# Designing a nanobody against a Pyrobaculum PaRep2b protein

The target is a PaRep2b domain-containing protein from an unclassified Pyrobaculum, possibly just one domain of it.

Target sequence: MEEGRSRSALRLVGLERDGVKVLDVKTEEKDDKLYVTLRAEVDGAAGEYKITFYREGSGARRLMFYVKGEEAVARVVKLVEVLTGERPSVAERPDGLTRIGGAGRHIDALARYEELREAIERWSNR

Starting nanobody (VHH): EVQLVESGGGLVQAGGSLRLSCVASGISISDDPTAWYRQPPGNERDWVATIFEDDEIYADSVKGRFTVSRDNAKNTLYLQMNSLEPEDTATYYCWDFDREIWGQGTLVTVSS

The site consists mostly of target strands, which carry positive side chains (Lys30, Lys33, Lys50, Arg55, Arg93, Arg99) among uncharged ones (Tyr35, Thr52, Tyr54, Met64, Tyr66, Leu97). Target loops add Asp31, Asp32, Pro94 and Asp95. The binder meets them with its three CDR loops and framework residues Tyr37 and Trp47.

All structures, and all verdicts on binding, come from computation rather than measurement. Each design is compared with the parent sequence, the best so far. Numbering is sequential along each chain, not by an antibody scheme. Replaced residues are always the binder's, and the partners they contact are the target's.

## The CDR loops around target Arg93 and Asp95

Problem: Ser28 in CDR1 makes a backbone hydrogen bond to target Asp31, and Phe97 in CDR3 rests against Tyr66 and Arg93. What does S28T+F97D do?

Solution: It is predicted to bind better and becomes the parent sequence. Thr28 adds a hydrogen bond to target Asp31. Asp97 keeps the packing and forms salt bridges with target Arg93 and Arg99. A carboxylate plausibly suits these arginines, though either replacement could contribute.

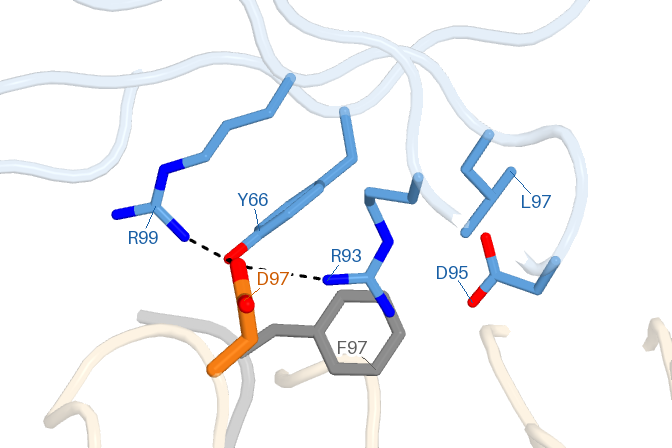
F97D near target Tyr66, Arg93 and Arg99, with the old side chain gray, the new one orange and target residues blue. Throughout, dashed lines are the polar contacts of just the one model drawn; only those that persist from model to model count as bonds in the text.

Problem: Thr50 in CDR2 hydrogen-bonds to target Asp95, while Asp97 pairs with two arginines. How does T50N+D97N fare?

Solution: It ranks far lower, and no reliable binding mode emerges. Losing the charge at 97 may matter, but there are no contacts to check this against.

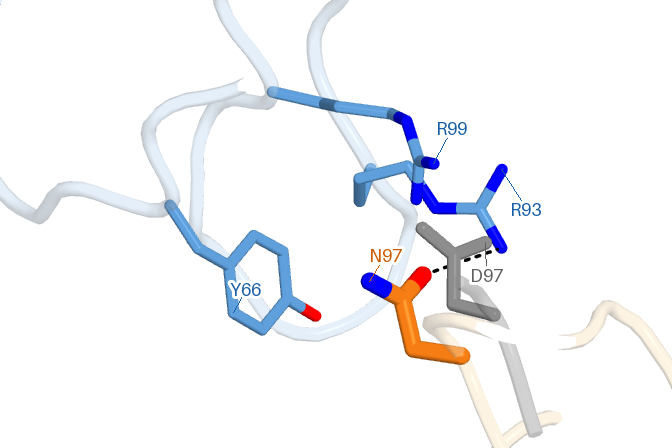
D97N beside target Tyr66, Arg93 and Arg99.

Problem: Ile27 in CDR1 only grazes target Asp31, whereas Thr50 sits against Asp95. What follows from I27L+T50N?

Solution: Predicted binding is much worse, again without a trustworthy placement. T50N, shared with the previous design, is the natural suspect, although it is never tested alone.

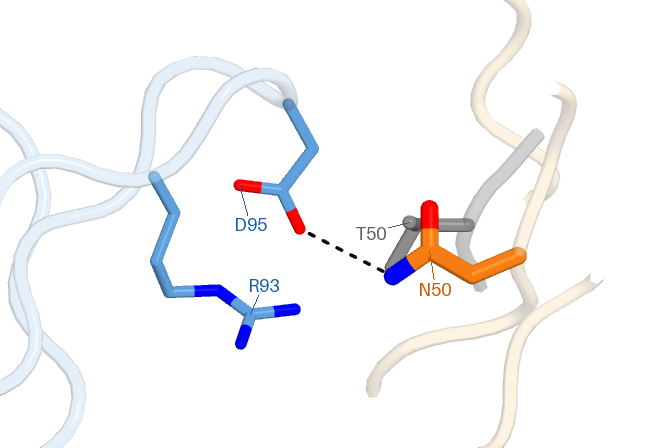
T50N beside target Arg93 and Asp95.

## Target Lys33 and the surrounding strands

Problem: Binder Asp32 (CDR1) and Asp98 (CDR3) both form salt bridges with target Lys33. What happens with D32E+D98W?

Solution: The design ranks about level, so the parent sequence stays. Glu32 hardly reaches Lys33, while Trp98 covers Lys33, Thr52, Tyr54, Met64 and Tyr66. Broader packing may offset the lost salt bridges.

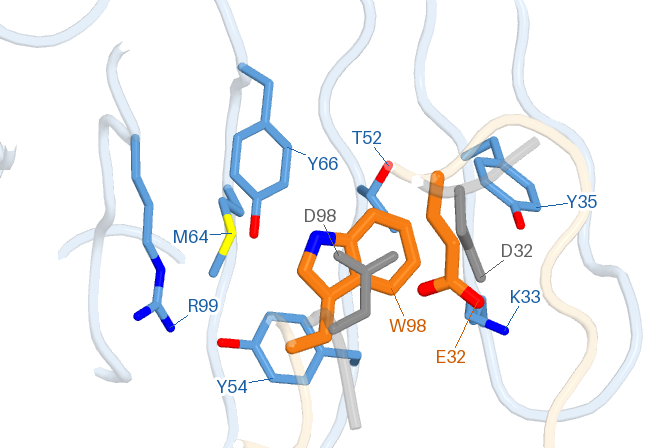
D98W and D32E around target Lys33, Tyr54, Met64 and Tyr66.

Problem: Gly26 in CDR1 brushes target Asp31, and Asp55 in CDR2 brushes Lys68. How does G26H+D55W compare?

Solution: It scores below the parent sequence. His26 finds no stable partner, and Trp55 lies against Lys68 and Leu97. Binder Asp31 loses its salt bridge to Lys50 and approaches target Asp31, which may outweigh the new packing.

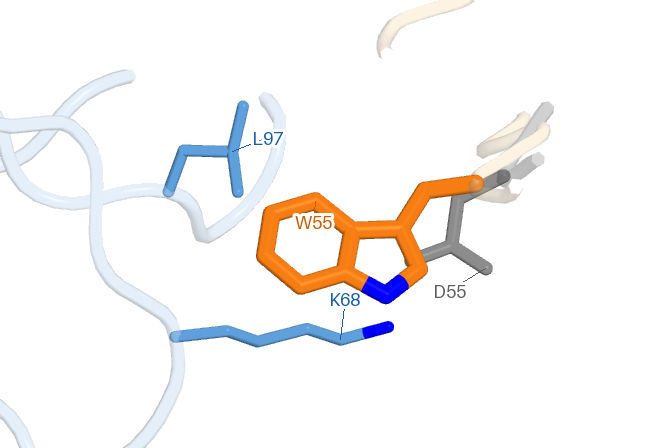
D55W beside target Lys68 and Leu97.

Problem: Thr28, Thr50 and Asp98 hydrogen-bond to target Asp31, Asp95 and Tyr66, respectively. What is the effect of T28L+T50I+D98F?

Solution: This is predicted to impair binding. All three new residues touch the target, with Phe98 on Lys33, Thr52, Tyr54 and Met64. Packing apparently fails to repay the lost hydrogen bonds and the salt bridge from 98 to Lys33.

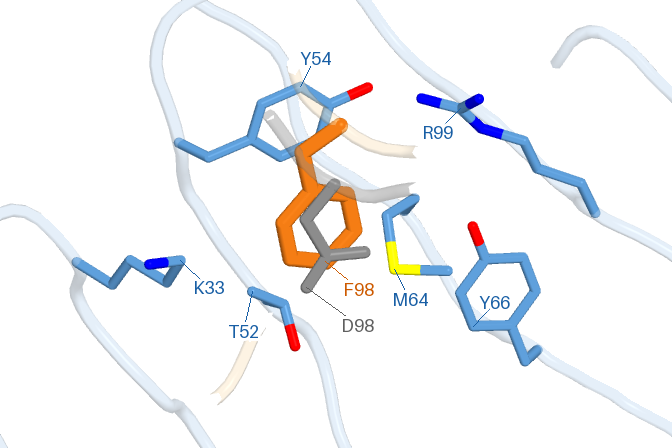
D98F among target Lys33, Thr52, Tyr54 and Met64.

Problem: Thr28 bonds to target Asp31, Ile57 in CDR2 leans on Asp95 and Leu97, and Asp97 bridges the arginines. Where does T28M+I57V+D97T rank?

Solution: It ranks far lower. Met28 and Val57 make only marginal contact, and Thr97 keeps just the packing on Tyr66. The missing salt bridges are a likely cost, though three sites weaken together.

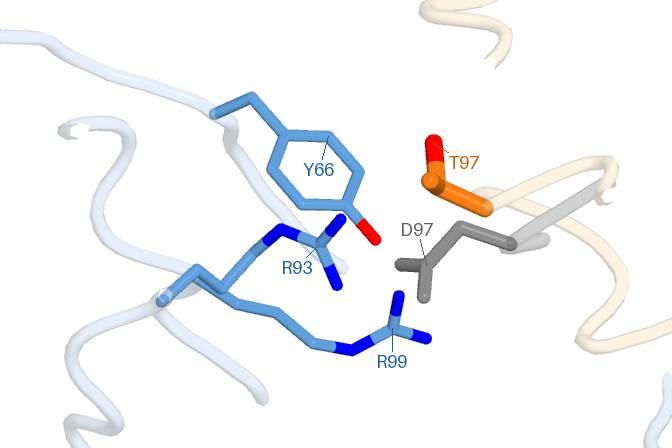
D97T beside target Tyr66, Arg93 and Arg99.

Problem: Binder Asp31 pairs with target Lys30 and Lys50, Asp97 with Arg93 and Arg99, and Asp98 with Lys33. What does D31N+D97F+D98N do?

Solution: It is predicted to bind far worse. Asn31 rests on Tyr35, Phe97 on Tyr66 and Arg93, and Asn98 skims the surface. Removing three negative charges probably costs too much against such positive strands.

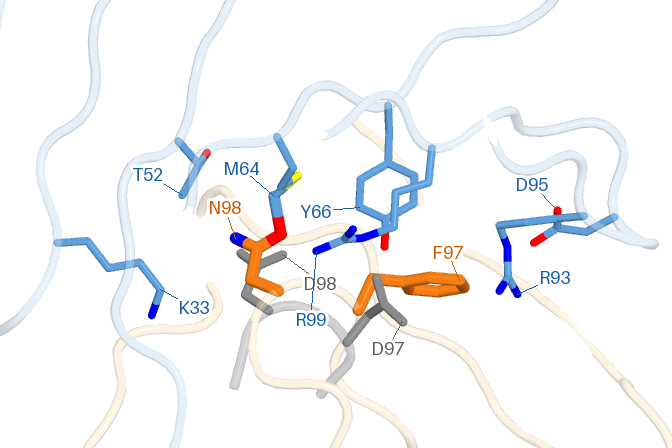
D98N and D97F near target Lys33, Tyr66, Arg93 and Arg99.

## CDR1 and its neighbours along target Tyr66

Problem: Thr28 bonds to target Asp31, Phe52 in CDR2 lies on Tyr66 and Leu97, and binder Arg99 in CDR3 pairs with target Asp32. How does T28P+F52Y+R99E fare?

Solution: The design ranks worse. Tyr52 packs as Phe52 does, but Pro28 loses the hydrogen bonds and Glu99 the salt bridge. These losses are the likelier causes.

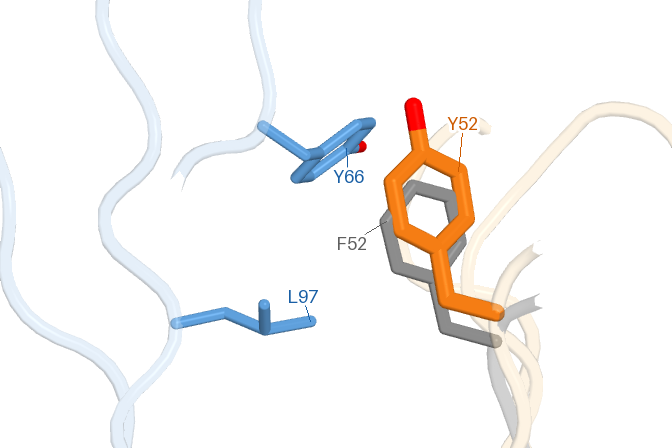
F52Y beside target Tyr66 and Leu97.

Problem: Thr28 hydrogen-bonds to target Asp31, and binder Asp32 engages Lys33 and Tyr35. What comes of T28A+D32S?

Solution: It scores below the parent sequence. Both smaller side chains scarcely touch the target, and binder Asp31 loses Lys50, suggesting that CDR1 is less well anchored.

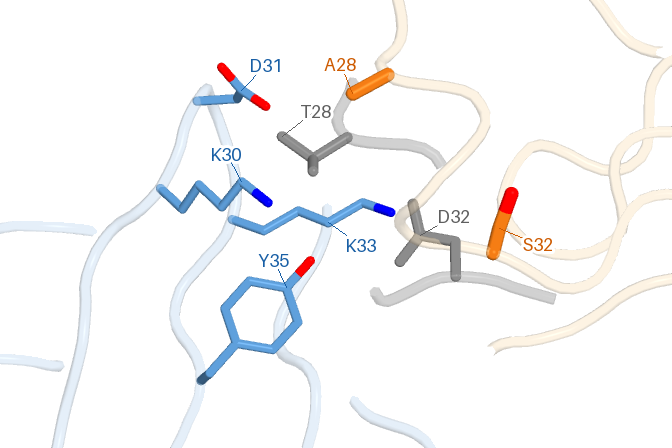
T28A and D32S near target Asp31, Lys33 and Tyr35.

Problem: Binder Asp31 bridges target Lys30 and Lys50, Pro33 sits on Tyr66, and Asp55 grazes Lys68. What about D31N+P33L+D55F?

Solution: This is predicted to improve binding, and all three replacements enter the parent sequence. Leu33 reaches Arg93 as well as Tyr66, Asn31 makes only light contact, and Phe55 has no consistent partner. The leucine's extra packing may help, but the contacts do not fully explain a gain that sacrifices two salt bridges.

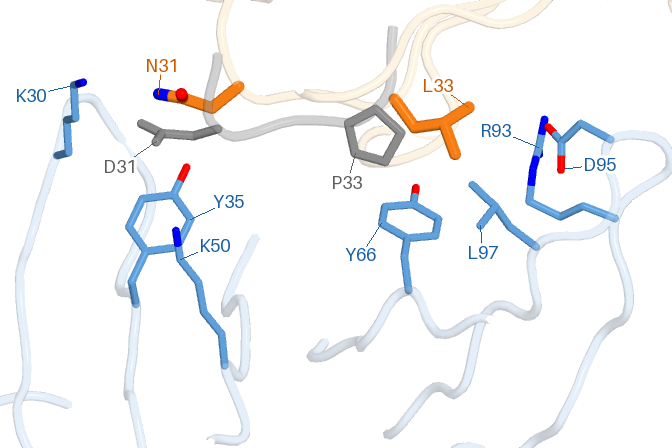
P33L and D31N near target Lys30, Tyr35, Tyr66 and Arg93.

## CDR3 from target Tyr54 to Arg99

Problem: Binder Asp32 and Asp98 still share target Lys33, and Asp98 also touches Met64 and Tyr66. How does D32E+D98M compare?

Solution: It ranks higher and becomes the parent sequence. Glu32 keeps the Lys33 salt bridge, despite lying near target Asp32. Met98 spreads over Lys33, Thr52, Tyr54 and Met64. One acid may suffice for this lysine, leaving the flexible methionine to fit the neighbouring surface.

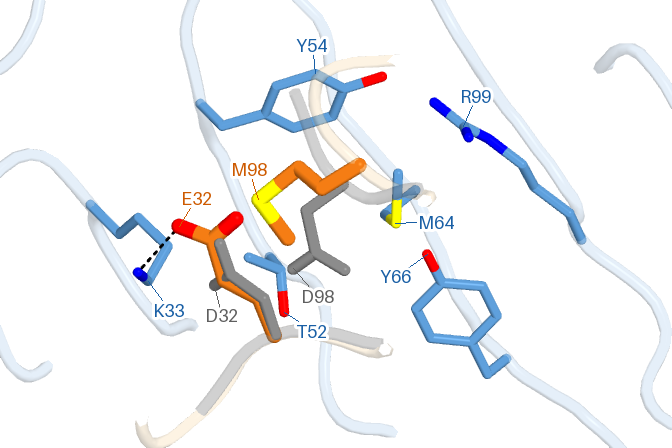
D98M and D32E around target Lys33, Thr52, Tyr54 and Met64.

Problem: Phe52 packs against target Tyr66, while Asp97 hydrogen-bonds to it and bridges both arginines. What does F52Y+D97E do?

Solution: It is predicted to bind worse. Tyr52 keeps its packing and Glu97 both salt bridges, but the hydrogen bonds from 97 to Tyr66 and target Arg99 disappear. Length may matter alongside charge, though F52Y could share the blame.

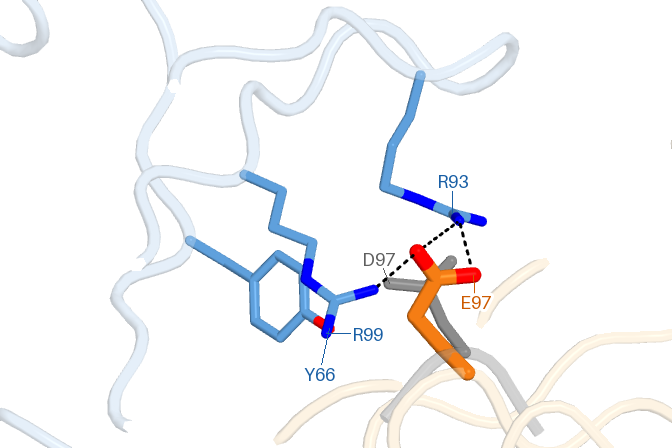
D97E beside target Tyr66, Arg93 and Arg99.

Problem: Glu53 in CDR2 pairs with target Lys50, Asp97 with the arginines, and Met98 covers the patch around Tyr54. Where does E53R+D97S+M98L land?

Solution: It scores below the parent sequence. Arg53 bonds to Thr52 but puts positive charge beside Lys50, Ser97 forms no salt bridges, and Leu98 packs only on Tyr54. Any of these could contribute.

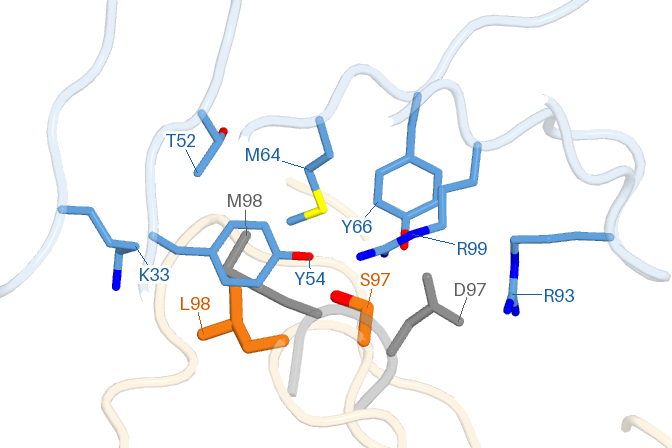
M98L and D97S near target Tyr54, Tyr66, Arg93 and Arg99.

Problem: Thr28 now rests on target Asp31, Leu33 on Tyr66 and Arg93, and Glu53 pairs with Lys50. How does T28Y+L33W+E53W fare?

Solution: It ranks lower. Tyr28 adds backbone hydrogen bonds, Trp33 extends to Pro94 and Asp95, and Trp53 lies on Tyr35 and Lys50. However, the Lys50 salt bridge goes, as does Thr50's hydrogen bond to Asp95, so the large rings may displace more useful contacts.

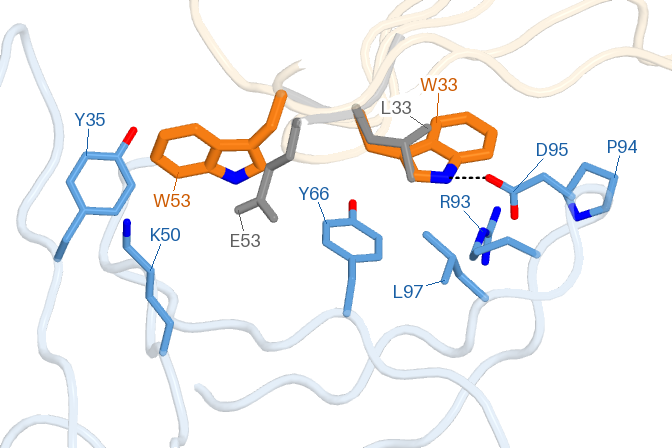
L33W and E53W near target Tyr35, Lys50, Tyr66 and Asp95.

Problem: Asn31 brushes target Lys30 and Tyr35, Met98 covers the Tyr54 patch, and binder Arg99 engages target Asp32 and the Arg55 backbone. What follows from N31P+M98W+R99H?

Solution: It is predicted to impair binding greatly. Pro31 touches Tyr35, Trp98 trades Tyr54 for Tyr66, and His99 barely reaches Arg55. Since Trp98 appears in an earlier level result, the lost arginine contacts or a proline-constrained CDR1 may matter more.

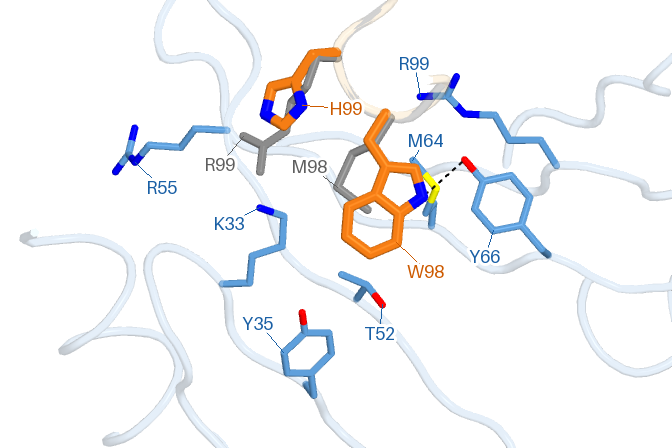
M98W and R99H near target Lys33, Arg55, Met64 and Tyr66.

Problem: Met98 packs on target Lys33, Thr52, Tyr54 and Met64, and binder Arg99 pairs with target Asp32. What does M98S+R99N do?

Solution: The design ranks worse. Ser98 offers only a hydrogen bond to Lys33, and Asn99 hardly touches the target. Both side chains seem too short to replace the lost contacts.

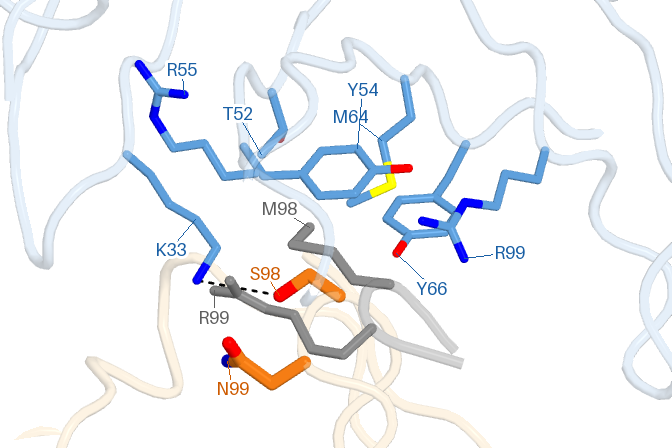
M98S and R99N near target Lys33, Tyr54, Arg55 and Met64.

## The whole interface

The best design carries S28T+D31N+D32E+P33L+D55F+F97D+D98M. It ranks far above the starting nanobody, with a confidently predicted interface.

Final sequence: EVQLVESGGGLVQAGGSLRLSCVASGITISNELTAWYRQPPGNERDWVATIFEDFEIYADSVKGRFTVSRDNAKNTLYLQMNSLEPEDTATYYCWDDMREIWGQGTLVTVSS

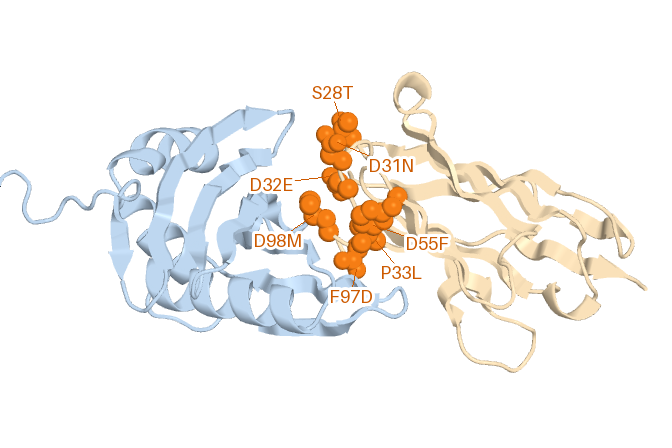
The final complex, with the target pale blue, the binder pale orange and side chains that differ from the start as orange spheres.

The predictions favor matched charges combined with well-fitted packing, although replacements always come in groups, so individual preferences remain inferences. Binder position 97 appears to want a short acid, aspartate, for target Arg93, Arg99 and Tyr66. Binder Glu32, Glu53 and Glu100 pair with target Lys33, Lys50 and Arg99, respectively. At the acidic target loops, the favored binder residues are Arg99 for Asp32, Thr28 for Asp31 and Thr50 for Asp95.

For packing, the predictions favor flexible Met98 over the Tyr54 patch, with Leu33 and Phe52 on Tyr66. Binder Phe55 and Ile57 cover target Leu97, and framework Tyr37 and Trp47 meet Pro94. They argue against neutralizing or lengthening Asp97, placing asparagine at 50, giving up binder Arg99, shrinking position 98, or adding large rings at the expense of existing salt bridges and hydrogen bonds.